User: The binder covers one helix of the target and the strands beside it. The target is a DUF4429 domain-containing protein from Nocardiaceae, possibly just one domain, and the binder is a nanobody.

Target: MAERVYLEYRLDENVIFVLDHRTVEVFDAAVRIASGGRCRWHVDQLGVDAKPTRDGTKVVLGLRTSDGSIGYSGDRMKFTVTDEQLPHLLAFFDRAKAARALNR

Starting nanobody: QVQLVESGGGLVQAGGSLRLSCAASGSIASIEFMGWYRQAPGKQRELVAAILKYGFIFYADSVKGRFTLSRDNAKNTVYLQMNSLKPEDTAVYYCNVADSTSYWGQGTQVTVSS

Folding the sequences together gives this model.
């Protein structure tokens, strides 16, 4: 019987990341578009990239291509995070990546 | 309290290699993140490489294929093997270890001469 995984990480007052079993969902209350500031990916398909900027580290989420980059199709979300936030956000995605192995 | 001891920096010619180490000691709960940041003069600090609790490893694109991160769990030590060094790798390298709290090393200078 497979263990149900649930984890939340609140980045700030607007943004919360949720891992529920094998789905990552991200809510951003500051986004004012038709999607309602919400994107969802299966852990098998989620790609994560991080790049330094003048204001912090830009983290990009989207569909992972075969070469490991983030594809242009599908939903994408971007966040700038501080050096104090980055380890914890990466730890959240590390747990999400570990959930891939639960179906092997 | 957690203390981090960094070593292995120095001056090296372009194309050379260096190995950085960071040993964590003290009251450490469950480590979620062990990694290296770097900051060059006039540049923003950037994540270079990190190893996470469940064994996944992250590398910045600028170092991928040249730098290798490894961990010795028995010693709570992380190593950064830096090969094919370039002048643009010149920076202060900071060890970062996180459980529920984030801990930073004092930094070690790496200088790559052309």
């Amino acid at each position: 019987m497979a263990e149900r995984v649930y984890l939340e990480y609140r980045l700030d007052e607007n943004v919360i990341f949720v891992l529920d079993h094998r789905t990552v969902e991200v809510f951003d209350a500051a986004v004012r578009i038709a999607s309602g500031g919400r994107c969802r990916w299966h852990v098998d398909q989620l790609g994560v990239d991080a790049k330094p900027t003048r204001d912090g580290t830009k983290v990009v989420l989207g569909l992972r291509t075969s070469d490991g980059s983030i594809g242009y199709s599908g939903d994408r979300m971007k966040f700038t995070v501080t050096d104090e936030q980055l380890p914890h956000l990466l730890a959240f995605f590390d747990r999400a990546k570990a959930a891939r192995a639960l179906n092997r | 309290q957690v203390q981090l001891v960094e070593s292995g920096g120095g001056l090296v010619q372009a194309g050379g290699s260096l190995r950085l180490s960071c040993a964590a000691s003290g009251s450490i709960a469950s480590i979620e993140f062990m990694g290296w940041y770097r900051q060059a003069p006039g540049k923003q600090r950037e994540l270079v490489a990190a190893i996470l609790k469940y064994g996944f490893i992250f590398y910045a694109d600028s170092v991928k294929g040249r730098f290798t991160l490894s961990r010795d769990n028995a010693k709570n030590t992380v190593y950064l093997q830096m090969n094919s060094l370039k002048p643009e790798d010149t920076a202060v390298y900071y060890c970062n270890v996180a459980d529920s709290t984030s801990y930073w090393g004092q930094g070690t200078q790496v200088t790559v001469s052309s």

Expert: Structures and binding effects here are model predictions, so experiments could disagree. Numbering is sequential along each chain, not an antibody scheme. Every swap is made in the nanobody, on the running best, which is initially the starting design.

User: In CDR2, Tyr54 lies against target Asp94, Arg95 and Ala98, its backbone hydrogen-bonding to Asp94, and Phe56 meets target Asp94 and Lys97. CDR3's Asp99 grazes target His88. How does Y54I/F56Y/D99Y stack up against the running best?

Expert: Behind it in predicted binding. The complex has no reliable placement, and no single swap can be blamed.

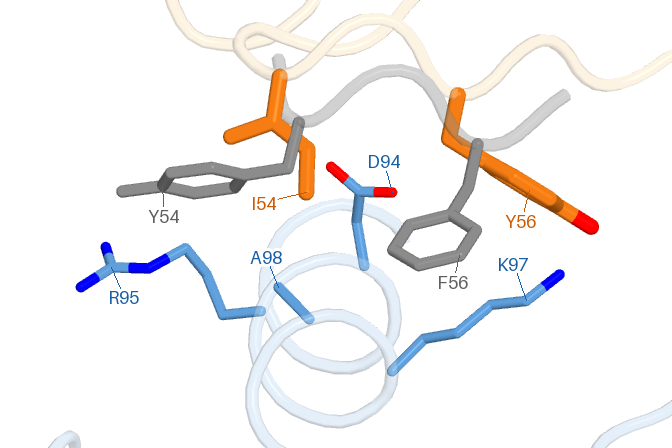
Y54I and F56Y near target Asp94, Arg95, Lys97 and Ala98, with old side chains gray, new ones orange and target residues blue. In every panel, a dashed line is a polar contact in that particular model; the text goes by what most predictions agree on, which may be fewer bonds.

User: Besides Phe56 on the helix, binder Phe58 touches target Ala50, and binder Ala98 brushes target Pro87. Does F56I/F58L/A98S help or hurt?

Expert: It's predicted to hurt. Two aromatic rings go at once, but the uncertain pose hides which swap matters.

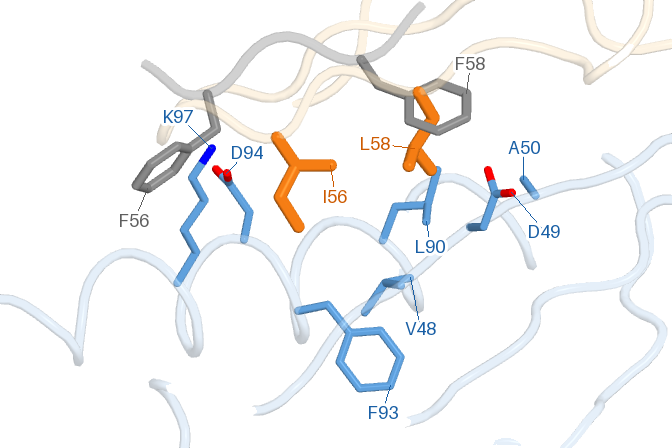
F56I and F58L near target Ala50, Leu90, Asp94 and Lys97.

User: What's the outcome of I31F/F56I/F58E, which replaces those same rings plus CDR1's Ile31, a residue without steady contact?

Expert: A predicted reduction, with no dependable pose. Glutamate near acidic target Asp49 may be unwelcome, though it isn't tested alone.

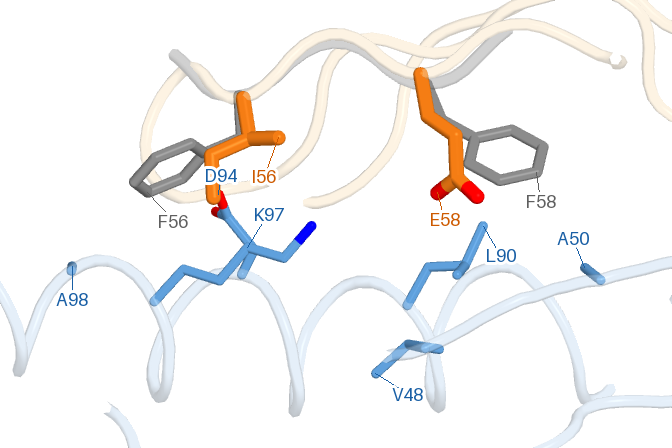
F58E and F56I, overlaid on the earlier pose, near target Ala50, Leu90 and Asp94.

User: CDR1's Phe33 rests on target Pro87 and Leu90, Tyr54 on the helix, and CDR3's Ser102 skims target Glu84. Tell me whether F33M/Y54W/S102D affects binding.

Expert: It seems to: predicted binding weakens. The docking is uncertain, and the three effects can't be separated.

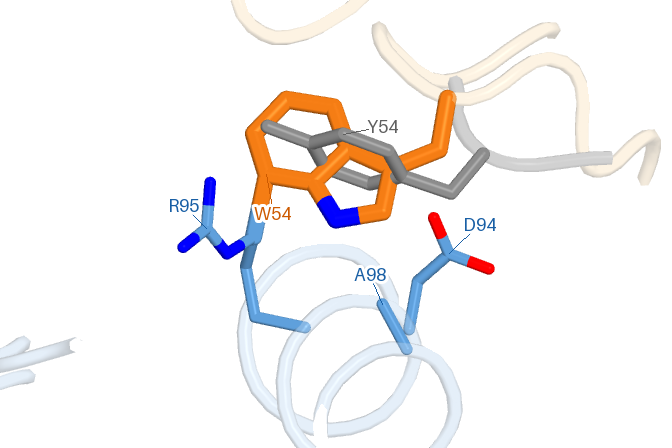
Y54W near target Asp94, Arg95 and Ala98.

User: CDR2's Leu52 sits against target Leu90, Ala91 and Asp94. How does L52T compare?

Expert: It falls behind in the predictions, with no settled pose. Threonine is probably too short and polar to cover this largely hydrophobic patch.

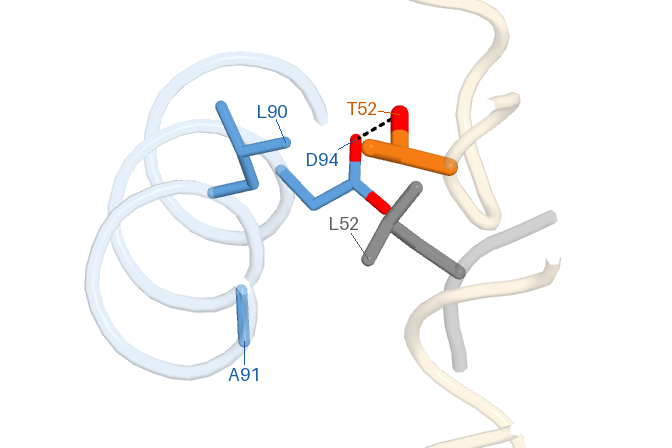
L52T near target Leu90, Ala91 and Asp94.

User: Binder Glu32 contacts target Ala91, Gly55 grazes target Asp94, and Phe58 meets target Ala50. Does E32V/G55R/F58I help or hurt?

Expert: It hurts predicted binding and leaves the pose unclear. Arginine might crowd the turn where glycine sits, but any of the three could be responsible.

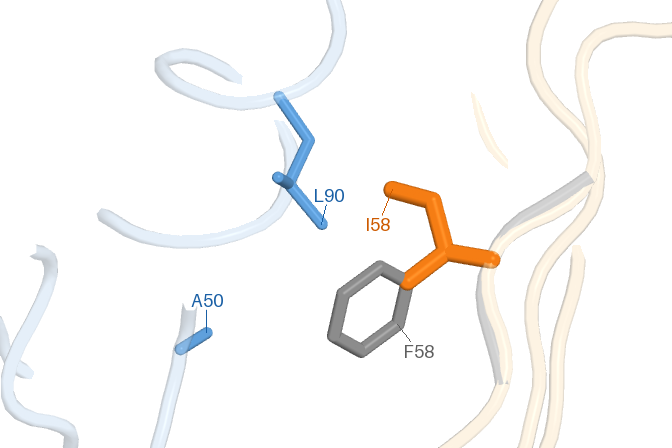
F58I, overlaid on the earlier pose, near target Ala50 and Leu90.

User: What comes of F33D, replacing the ring on target Pro87 and Leu90?

Expert: Reduced binding is predicted, without a trustworthy pose. Aspartate would likely shed water against nonpolar side chains and gain no partner for its charge.

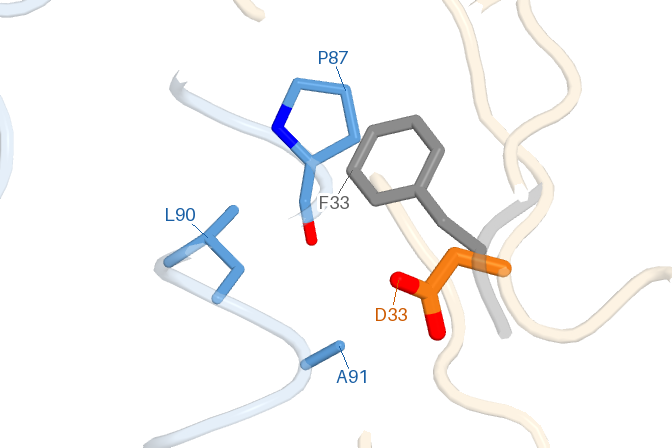
F33D, overlaid on the earlier pose, near target Pro87, Leu90 and Ala91.

User: Tell me whether Y54R, at the tyrosine spanning target Asp94, Arg95 and Ala98, affects binding.

Expert: Apparently so: modelled binding weakens and the placement becomes unreliable. Arginine could in principle pair with target Asp94, but probably cannot replace the ring's flat contact surface.

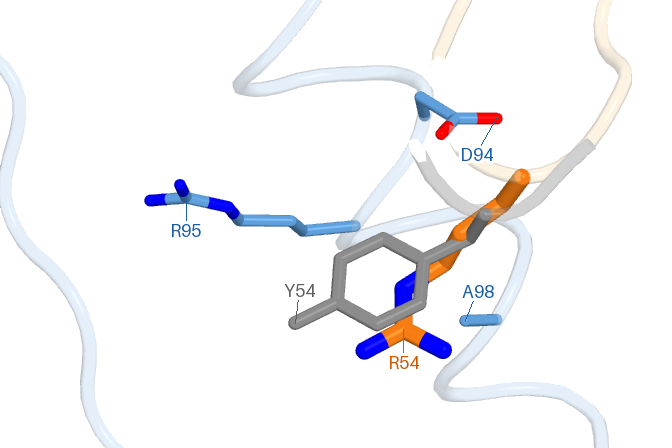
Y54R near target Asp94, Arg95 and Ala98.

User: Phe56 leans on target Asp94 and Lys97. How does F56L stack up?

Expert: Ahead in predicted binding, so it becomes the running best. Leucine keeps both contacts, adds target Phe93, and hydrogen-bonds to Asp94 through its backbone. Its compact shape may let the loop settle closer to the helix.

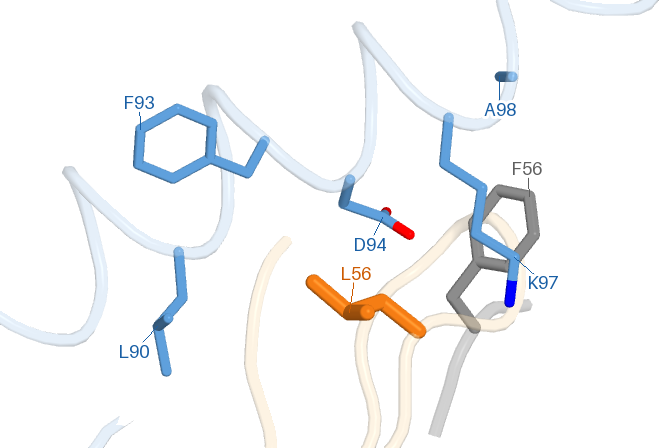
F56L near target Leu90, Phe93, Asp94 and Lys97.

User: Does Y54N help or hurt, given the tyrosine's contacts with target Asp94, Arg95 and Ala98?

Expert: It's predicted to hurt badly, and no clear pose emerges. Asparagine is presumably too small to span that stretch of helix.

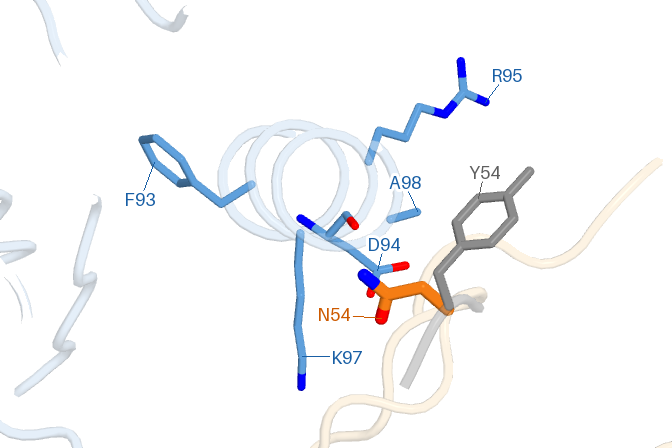
Y54N, overlaid on the earlier pose, near target Asp94, Arg95 and Ala98.

User: Glu32 touches target Ala91, Leu52 covers target Leu90, Ala91 and Asp94, and Phe58 now reaches target Val48, Asp49, Ala50 and Leu90. What's the outcome of E32D/L52M/F58V?

Expert: A predicted improvement, and all three carry forward. Asp32 only skims target Ala91, Met52 keeps leucine's partners, and Val58 retains target Ala50 and Leu90.

Elsewhere, binder Phe33 gains target Leu86 and binder Ala60 gains target Pro52, while binder Asp61 comes near the like-charged target Asp49. Binder Arg45 and Trp104 lose packing against target Asp83, and Trp104 loses its hydrogen bond to target Glu84. The nanobody may be reseating, but no individual swap earns the credit.

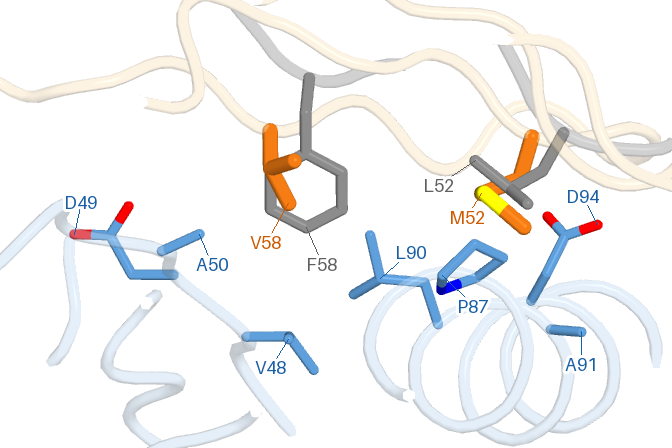
L52M and F58V near target Ala50, Leu90, Ala91 and Asp94.

User: Asp99 only brushes target His88. Tell me whether D99R affects binding.

Expert: It seems to: predicted binding improves, making this the running best. Arginine's contact is just as faint, so contacts don't explain it. Longer-range attraction to target Asp83 and Glu84 is one possibility.

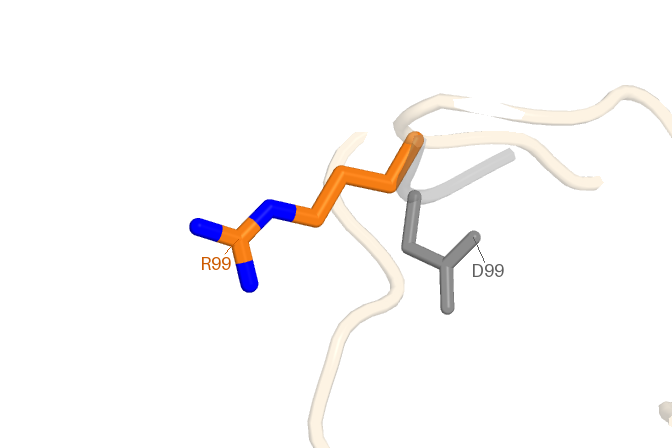
D99R, with no target residue close enough to draw.

User: Binder Tyr59 grazes target Ala50. How does Y59I compare?

Expert: Roughly level in the predictions, so it isn't kept. Isoleucine skims target Asp49 and Ala50, and binder Asp32 meets target Ala91 more fully. Position 59 seems peripheral.

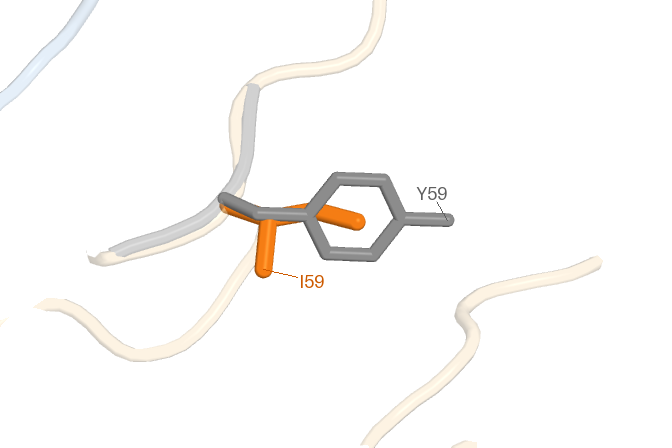
Y59I, with no target residue close enough to draw.

User: Lys53's backbone hydrogen-bonds to target Asp94, while Arg99 and Ser100 brush target His88. Does K53Y/R99K/S100V help or hurt?

Expert: It hurts modelled binding. The backbone bond and both light touches persist, so the contacts offer no explanation.

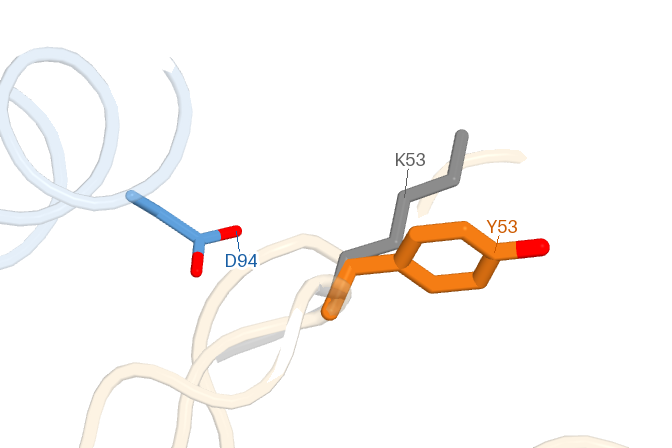
K53Y near target Asp94.

User: Ile31 has no steady partner on the target. What does I31M do?

Expert: No meaningful shift is predicted, so isoleucine stays. Methionine finds no partner either, and binder Val58 loses target Leu90 without evident cost.

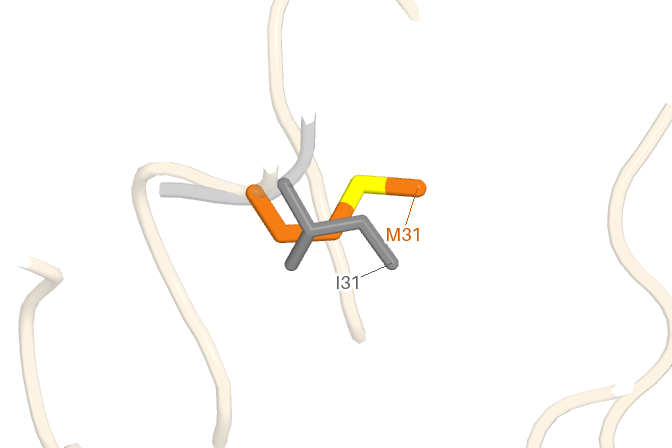
I31M, with no target residue close enough to draw.

User: CDR3's Thr101 also lacks steady contact. Tell me whether T101R affects binding.

Expert: It doesn't appear to in the predictions, and isn't kept. Arginine stays unengaged, though binder Val58 picks up target Asp49. Evidently extra positive charge doesn't help everywhere in CDR3.

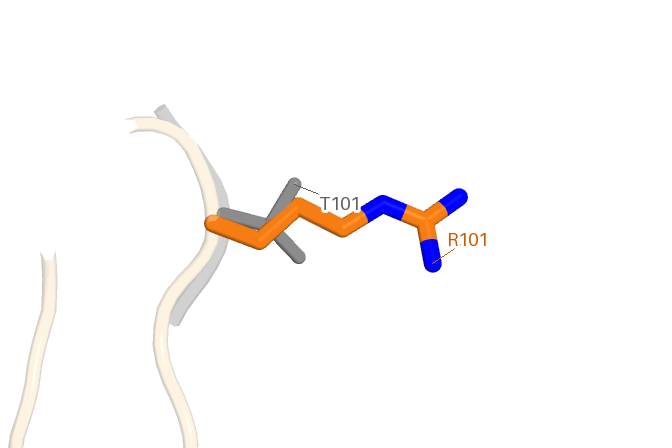
T101R, with no target residue close enough to draw.

User: Ser102 now skims target Pro87. How does S102V stack up?

Expert: Behind in predicted binding. Valine grazes target Glu84 and Pro87. Binder Asp32 and Trp104 gain packing on target Ala91 and Asp83 respectively, while Val58 loses target Leu90. That loss also accompanies the neutral I31M, so the cause is unclear.

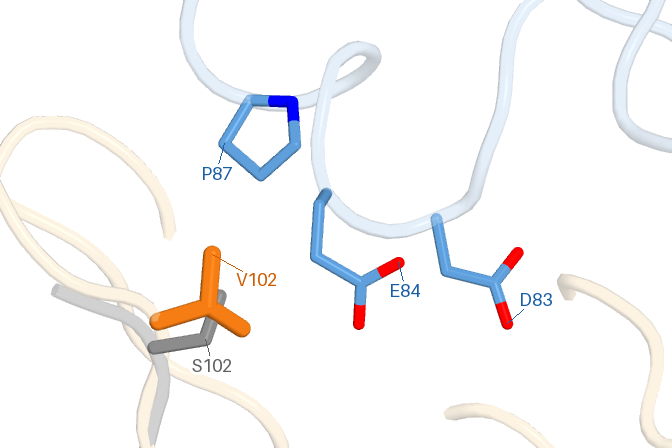
S102V near target Asp83, Glu84 and Pro87.

User: Met52 covers target Leu90, Ala91 and Asp94. Does M52T help or hurt?

Expert: It's predicted to hurt substantially. Threonine keeps target Leu90 and Asp94, even hydrogen-bonding to the latter, but loses Ala91. Binder Gly55 and Leu56 lose their backbone bonds to target Asp94, and Leu56 loses target Phe93. As L52T also suggests, a longer hydrophobic side chain here probably seats the whole loop.

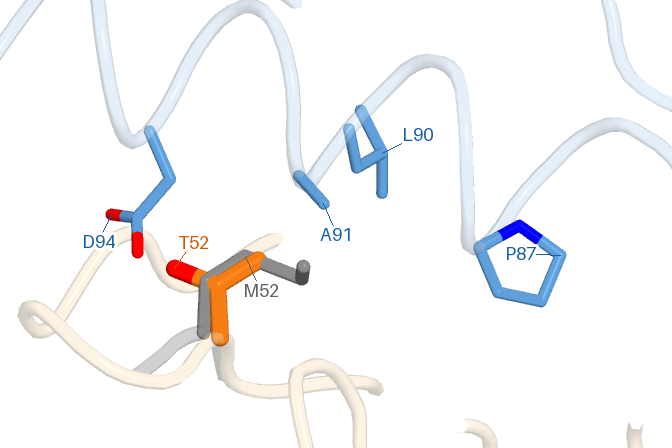
M52T near target Leu90, Ala91 and Asp94.

User: What's the outcome of Y54T, replacing the ring over target Asp94, Arg95 and Ala98?

Expert: A large predicted reduction, with no credible pose. Threonine likely leaves too much of the helix uncovered.

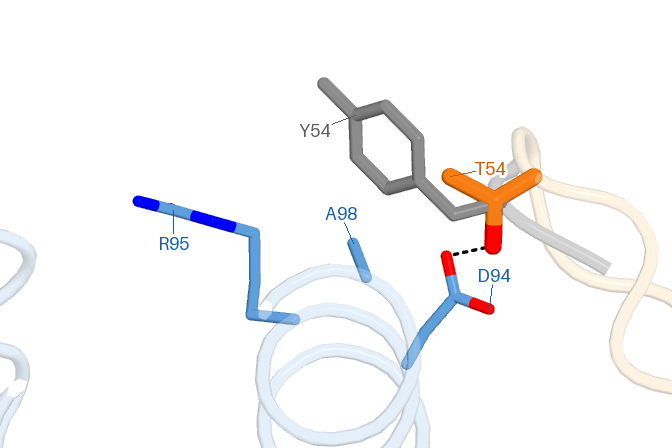
Y54T near target Asp94, Arg95 and Ala98.

User: Which design is best overall?

Expert: The one carrying E32D/L52M/F56L/F58V/D99R. Its predicted binding is far better than the start's, and its interface is modelled with confidence.

Final nanobody: QVQLVESGGGLVQAGGSLRLSCAASGSIASIDFMGWYRQAPGKQRELVAAIMKYGLIVYADSVKGRFTLSRDNAKNTVYLQMNSLKPEDTAVYYCNVARSTSYWGQGTQVTVSS

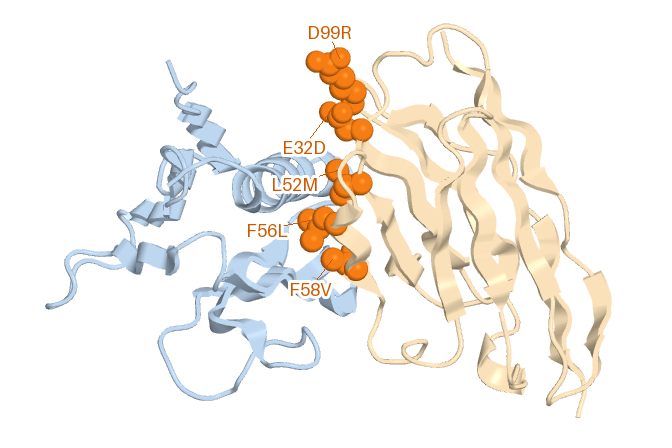
The final complex, target pale blue and binder pale orange, with changed side chains as orange spheres.

User: What does this target want from a binder?

Expert: The predictions favor hydrophobic cover along the helix, with CDR2's backbone at positions 53 to 56 hydrogen-bonding to target Asp94. They favor phenylalanine at binder position 33 over target Leu86, Pro87 and Leu90, methionine or leucine at 52, tyrosine at 54, and leucine at 56 against target Phe93. Valine at 58 suits target Ala50 and Leu90, though it is supported only in combination. Arginine beats aspartate at 99 despite scant contact.

The framework completes the modelled interface, though no swap tests it: binder Arg45, Asp61 and Lys64 form salt bridges with target Asp83, Lys51 and Asp49 respectively.

The predictions disfavor aspartate at 33, threonine at 52, valine at 102, and arginine, asparagine or threonine at 54. Above all, avoid trading the hydrophobic cover at 52 or the ring at 54 for a small polar side chain, even one that offers a new hydrogen bond.